Client: The target is an N-acetyltransferase domain-containing protein: MLNLQIVRTRHPPEPYFPQLAALQTEGGYPAQPEDLRRRLETLPREDRLLLAMSGETVLGYAHLRVTRDLLNEETAEVVALVVGKPWRRGGVGRRLIAAAESWALESGRARLLLRTDVVRTDAHAFYIALGYEEAATTLEFVRDLEKVRQADRPTRPMP

The starting binder is: MSEEELYLKKIEKIRKIAEKFEKKHGDVSVKLKRTEFGDEAYIILRIAKEKKDGGEPYDLVFESEYDIKLSREEIRKEVNELLDLFKKFN

Structure prediction before any mutation:
């Protein structure tokens, strides 16, 4: 039986960053421990990290945020959810989401938003089983501004 | 002994360990509750570091689930391991 603790923190001790990086890399989002440490330091102060732990082992994590903008009321959001491959069938994701829901309620919010890729059908089934409803589908458009800048002036002086 | 009586004895054991920890660490609060998922019941232990003086928010929270079928000795071991882990984050 897996003894699982959920830890909510903004400042995980330094020795855990290699494990976080490994989890993220396994999930297809390569990162070095130093990259994750730096990113965490620059996150909004209200953001939180959930770690699913068994002993000293991190089995998965979630990134929590309260989104504030002019268009919508403040919304509690799971920005990322990463679970290690060996543990994806063991309830780790469920425990992380339950902790995120508790966090949202404690902060006075009645809704928890999460996003997943439309092609991740296993993730869709997982969230539906937890009682989530599809709310929206969105498109993200991106422009590489370095290519735009480089294309503007073929004879442009270089630094 | 009824299931409820057994539950209460396990809760009391957890509470004693956690209260000793809370008393030693004045900025920590402890809560216990029962929860159910499907046919199974769990004891939830939550340990949180409280913010004392209104400075920068620091939110350290540990939450563990214990199957009520675990023996009192097994629960004691798991709770002590949780407290040891909490100290590493604190």
């Amino acid at each position: 039986m897996l003894n699982l603790q959920i830890v909510r923190t903004r400042h995980p001790p330094e020795p855990y960053f290699p494990q976080l990086a490994a989890l993220q890399t396994e999930g297809g989002y390569p990162a070095q421990p130093e990259d994750l440490r730096r990113r965490l330091e620059t996150l909004p102060r209200e953001d939180r990290l959930l770690l699913a732990m068994s002993g000293e082992t991190v089995l998965g994590y979630a990134h929590l945020r309260v989104t504030r903008d002019l268009l919508n009321e403040e919304t509690a959001e799971v920005v990322a959810l990463v679970v290690g491959k060996p543990w994806r069938r063991g309830g780790v994701g469920r425990r992380l989401i339950a902790a995120a829901e508790s966090w949202a309620l404690e902060s006075g919010r009645a809704r928890l938003l999460l996003r997943t890729d439309v092609v991740r059908t296993d993730a869709h089934a997982f969230y539906i089983a937890l009682g989530y409803e599809e709310a929206a589908t969105t498109l993200e458009f991106v422009r590489d501004l370095e290519k735009v800048r480089q294309a503007d002036r073929p004879t442009r002086p270089m630094p | 002994m009824s299931e409820e009586e057994l539950y209460l004895k396990k809760i009391e054991k957890i509470r004693k360990i956690a209260e000793k920890f809370e008393k030693k660490h004045g900025d920590v609060s402890v809560k216990l509750k029962r929860t159910e998922f499907g046919d199974e019941a769990y004891i939830i232990l939550r340990i949180a570091k409280e913010k004392k003086d209104g400075g920068e928010p620091y939110d350290l929270v540990f939450e563990s689930e214990y199957d009520i079928k675990l023996s009192r000795e097994e629960i004691r071991k798991e709770v002590n391991e949780l407290l040891d882990l909490f100290k590493k984050f604190n």

Consultant: Every structure and binding outcome here is a model's prediction, untested by experiment.

Client: Suppose the binder has aspartate in place of Gly55. What happens to binding?

Consultant: Probably little changes. Neither residue makes steady contact with the target from this loop position. Two salt bridges disappear elsewhere, apparently at little cost. The starting design remains the baseline.

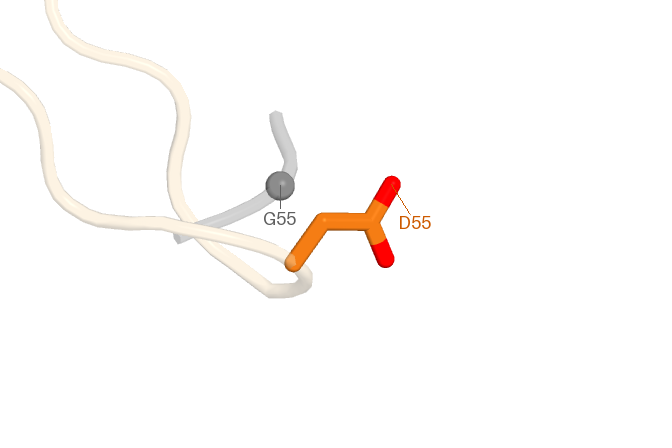
Aspartate (orange) in place of Gly55 (gray), with no target residues, otherwise blue, near enough to draw. In every panel, a dashed line is a polar contact in that particular model; the text goes by what most predictions agree on, which may be fewer bonds.

Client: Is arginine in place of Glu78 an improvement?

Consultant: Yes, a predicted improvement, and the new baseline. In the binder's second helix, Glu78 hydrogen-bonds to the target's Asn3. Arginine still lies against Asn3 but bonds to the target's Met1 backbone, while binder Glu81 takes up bonding with Asn3. Its reach and hydrogen-bond donors may suit this end of the target chain.

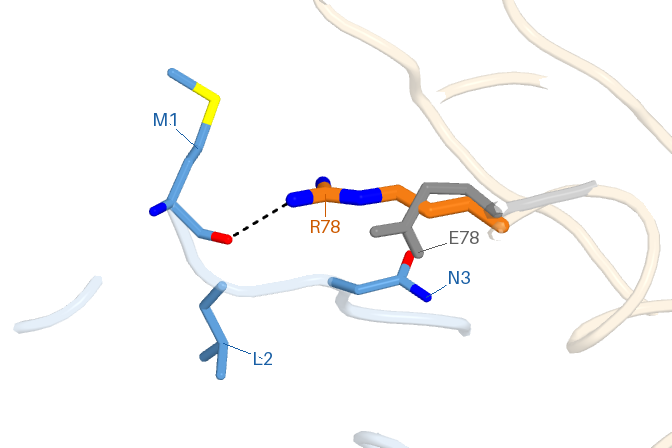
Arginine in place of Glu78, with target Met1, Leu2 and Asn3.

Client: Can you check whether arginine in place of Phe62 gives the target a stronger partner?

Consultant: No, a far weaker one is predicted. Phe62, on the binder's third strand, rests against the target's Val7. The mutant has no reliable modelled placement, perhaps because a charge sits poorly beside that nonpolar side chain.

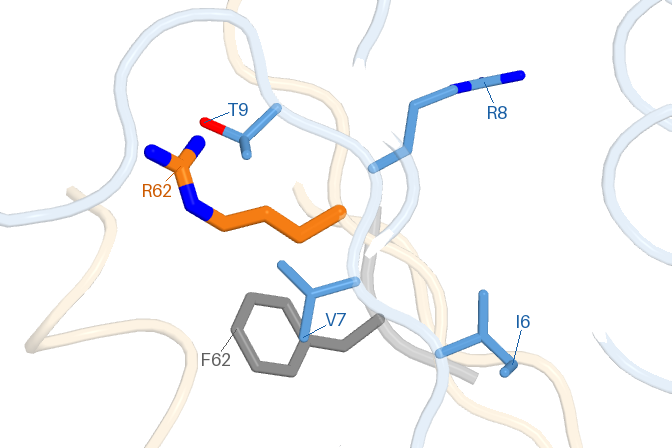
Arginine in place of Phe62, with target Ile6, Val7, Arg8 and Thr9.

Client: Does lysine in place of Phe62 make a weaker binder?

Consultant: Yes, much weaker in the prediction. Again no trustworthy complex emerges, suggesting that long, positive side chains are unwelcome beside the target's Val7.

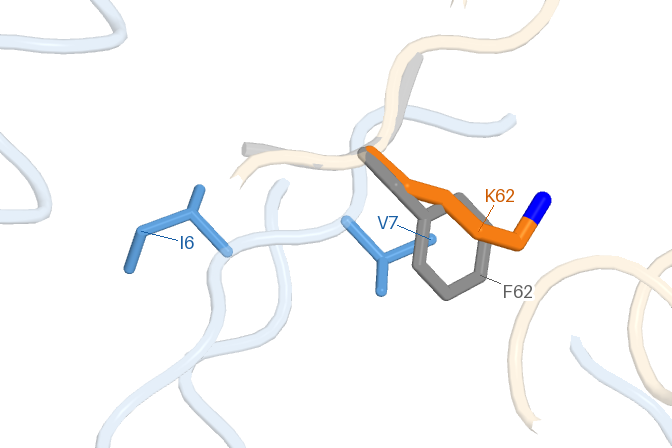
Lysine in place of Phe62, with target Ile6 and Val7.

Client: Do lysine in place of Pro57 and phenylalanine in place of Leu85 strengthen or weaken binding?

Consultant: They are predicted to weaken it greatly. Leu85, in the second helix, meets the target's Gln5 and Met53; the rigid ring keeps only Met53. In the loop, lysine loses proline's faint contact with target Ser107 and brings positive charge near target Arg48, whose salt bridge to binder Asp59 disappears. Either mutation could be responsible.

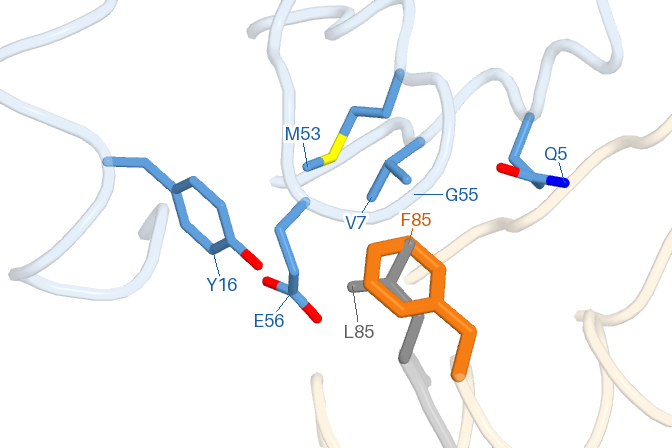
Phenylalanine in place of Leu85, with target residues including Gln5 and Met53.

Client: Does tryptophan in place of Val61 enhance affinity?

Consultant: No, predicted affinity is greatly diminished. Both residues lie against the target's Arg8 and pair with its backbone from the third strand. However, binder Arg46 loses its salt bridge to target Glu106, so the bulky ring may displace a neighbour.

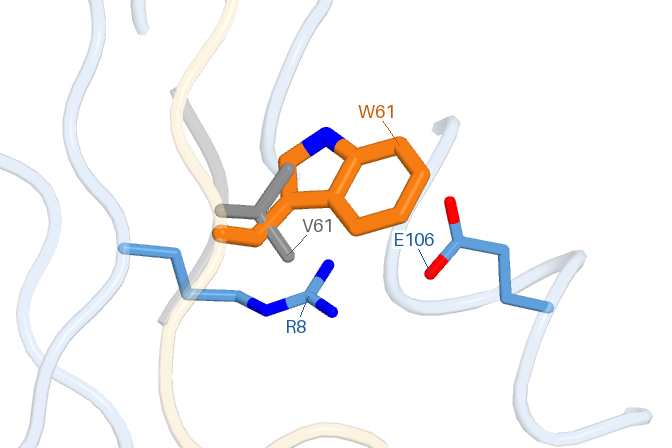
Tryptophan in place of Val61, with target Arg8 and Glu106.

Client: Suppose we put glutamate in place of Asp59, glutamine in place of Ser64 and methionine in place of Leu85. What happens?

Consultant: Binding likely improves, and this becomes the baseline. The longer acid at loop position 59 forms a salt bridge with target Arg8 instead of Arg48, though it nears target Glu106. On the third strand, glutamine hydrogen-bonds to target Asn3, which serine only grazes. Flexible methionine keeps leucine's contacts and adds target Gly55. Extra reach may help, but no single mutation can take the credit.

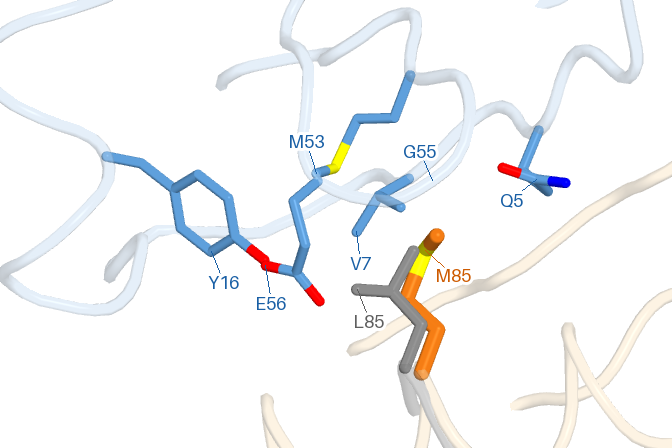
Methionine in place of Leu85, with target residues including Gln5, Met53 and Gly55.

Client: Are alanine in place of Leu82 and glutamine in place of Met85 an improvement?

Consultant: No, a predicted step backward. In the second helix, alanine gives up most of leucine's contact with target Gln5. Glutamine trades methionine's packing, including against target Met53, for hydrogen bonds to the target's Gln5, Tyr16, Gly55 and Glu56. Those bonds may not repay the lost packing, since polar groups must shed water to form them.

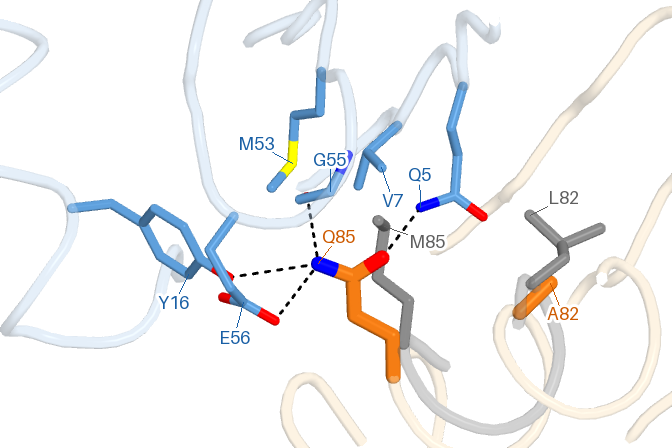
Glutamine in place of Met85 and alanine in place of Leu82, with target residues including Gln5, Tyr16 and Met53.

Client: Can you check whether alanine in place of Phe62, with glutamine in place of Glu81, gives a stronger partner?

Consultant: Yes, a stronger one is predicted, and it becomes the baseline. Alanine only brushes the target's Ile6 and Val7, so the ring's packing appears dispensable. Glutamine keeps the helix's hydrogen bond to target Asn3 without a charge. The binder's loop also shifts: Pro57 meets target Trp103 and Tyr58 gains a backbone hydrogen bond to target Arg8, while Asp53 loses its contacts. Which mutation helps is unresolved.

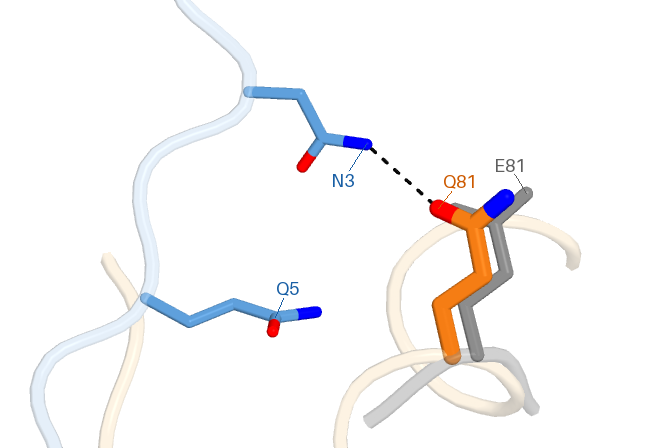
Glutamine in place of Glu81, with target Asn3 and Gln5.

Client: Does phenylalanine in place of Arg78 make a weaker binder?

Consultant: Yes, far weaker by prediction. Arginine lies against the target's Asn3, whereas the mutant finds no dependable position. A rigid, nonpolar ring probably suits this polar spot badly.

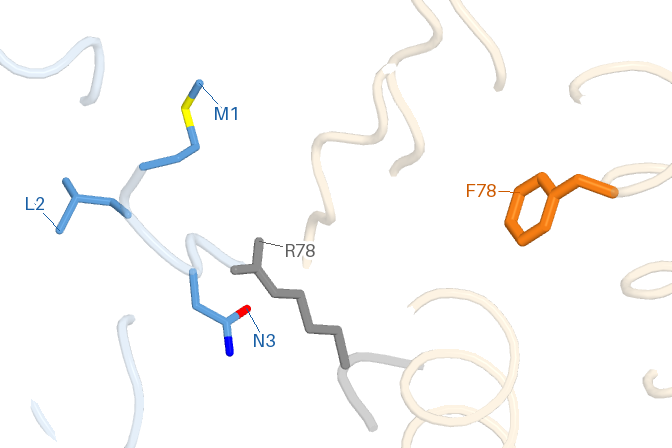
Phenylalanine in place of Arg78, overlaid on the baseline's pose, with target Met1, Leu2 and Asn3.

Client: Do lysine in place of Arg15, asparagine in place of Asp53 and phenylalanine in place of Leu83 strengthen or weaken binding?

Consultant: Neither; predicted binding stays about the same, and the baseline stands. Helix positions 15 and 83 have no lasting target contact before or after. Asparagine newly touches target His11, but the loop's other gains and losses may cancel out.

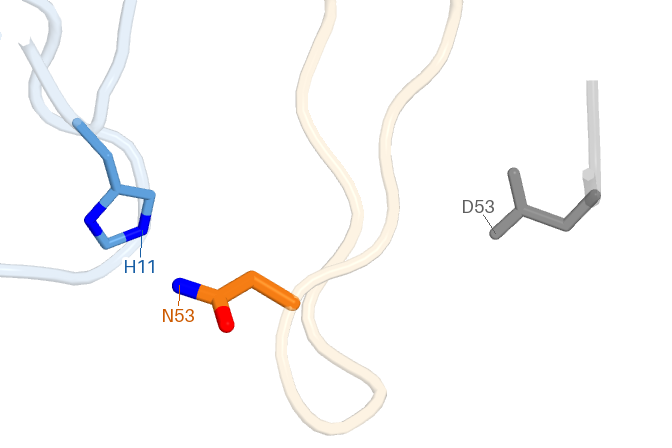
Asparagine in place of Asp53, with target His11 and the baseline overlaid on the new pose.

Client: Do leucine in place of Phe37 and leucine in place of Lys88 enhance affinity?

Consultant: No, computed affinity falls sharply. On the first strand, leucine loses phenylalanine's contact with target Arg94. In the second helix, leucine still touches target Tyr16 but cannot make lysine's hydrogen bond to it or salt bridge to target Glu56. Either loss could matter.

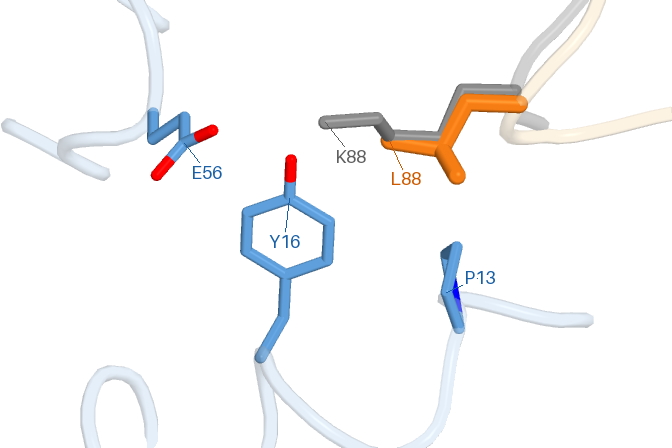
Leucine in place of Lys88, with target Pro13, Tyr16 and Glu56.

Client: Suppose we introduce tyrosine in place of Arg46. What happens?

Consultant: Binding probably weakens severely, with no credible complex modelled. From the second strand, Arg46 forms a salt bridge with target Glu106, which tyrosine cannot. That pairing seems to outweigh any repulsion from the target's nearby Arg8.

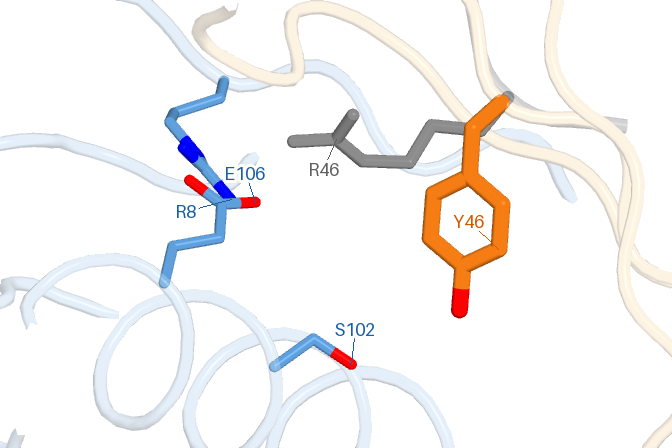
Tyrosine in place of Arg46, with target Arg8, Ser102 and Glu106.

Client: Are arginine in place of Glu59 and lysine in place of Arg78 an improvement?

Consultant: No, a large predicted step backward. Glu59 lies against target Arg48; arginine instead puts like charge near target Arg8, and the loop loses its contact with target Trp103. Lysine hydrogen-bonds to target Asn3, which Arg78 rests against. Repulsion is a plausible cause, though the mutations are not separated.

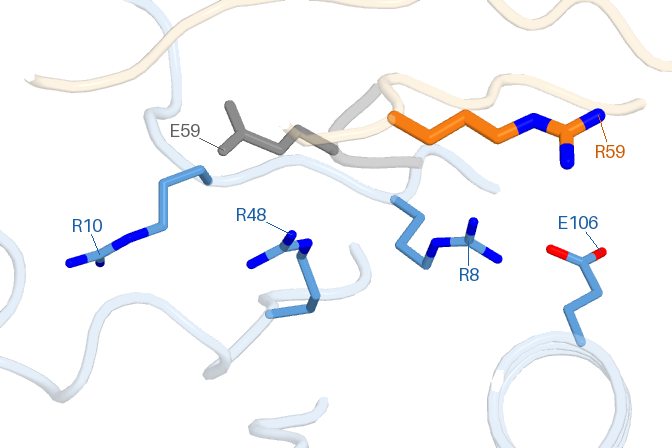
Arginine in place of Glu59, with target Arg8, Arg10, Arg48 and Glu106.

Client: Can you check whether tryptophan in place of Phe37 and tryptophan in place of Gln64 give a stronger partner?

Consultant: No, a much weaker one is expected, with no convincing bound arrangement. Phe37 covers target Arg94, and Gln64 hydrogen-bonds to the target's Asn3 and Leu4 backbone. Either larger ring might crowd its site.

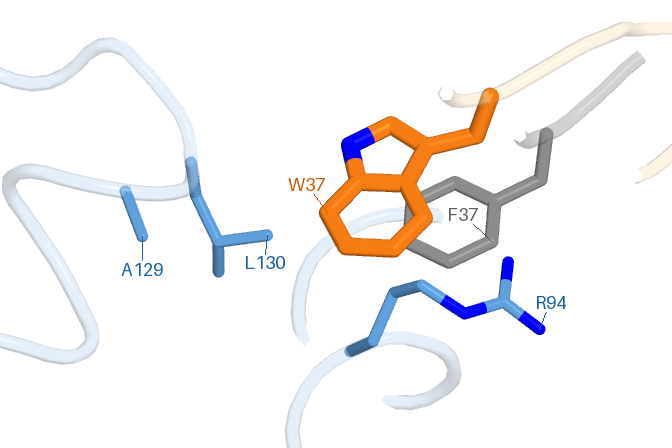
Tryptophan in place of Phe37, overlaid on the baseline's pose, with target Arg94, Ala129 and Leu130.

Client: Does phenylalanine in place of Glu63 make a weaker binder?

Consultant: Yes, far weaker in the model. The third strand's backbone pairing with target Ile6 survives, and the ring nestles against Ile6 and target Ala99. But the salt bridge to target Arg95 goes, along with some loop contacts. Charge pairing seems more valuable here than added nonpolar contact.

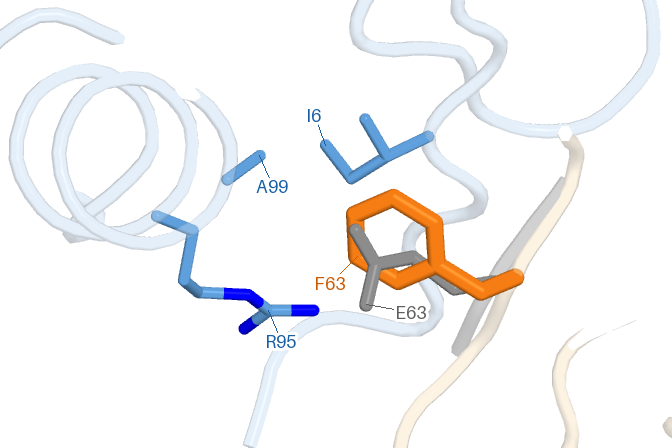
Phenylalanine in place of Glu63, with target Ile6, Arg95 and Ala99.

Client: Which design is best overall?

Consultant: The baseline carrying Glu59, Ala62, Gln64, Arg78, Gln81 and Met85, predicted to bind far better than the start: MSEEELYLKKIEKIRKIAEKFEKKHGDVSVKLKRTEFGDEAYIILRIAKEKKDGGEPYELVAEQEYDIKLSREEIRKRVNQLLDMFKKFN

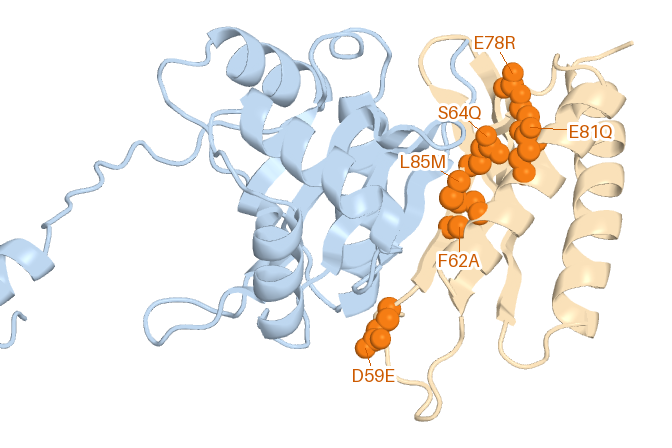
The final complex, with the target pale blue, the binder pale orange and changed side chains as orange spheres.

Client: What does this target want from a binder?

Consultant: The predictions favor a strand whose positions 61 and 63 pair with the target's Arg8 and Ile6 backbone, with compact side chains at 61 and 62. Charges should complement the target's: binder Glu63 and Glu65 facing Arg95 and Arg94, Arg46 facing Glu106, Lys88 facing Glu56, and an acid at 59 near Arg8 and Arg48.

They also favor polar side chains at binder positions 64, 78 and 81 around target Asn3. Binder Phe37, Leu82, Met85 and Phe89 supply packing, the last across a patch including target Val7, Tyr16 and Leu51, though several of these preferences rest on combined mutations and Phe89 is never varied. The predictions discourage positive charge at 62 and probably 59, aromatic rings at 46, 61, 63 or 78, and trading the helix's packing for hydrogen bonds.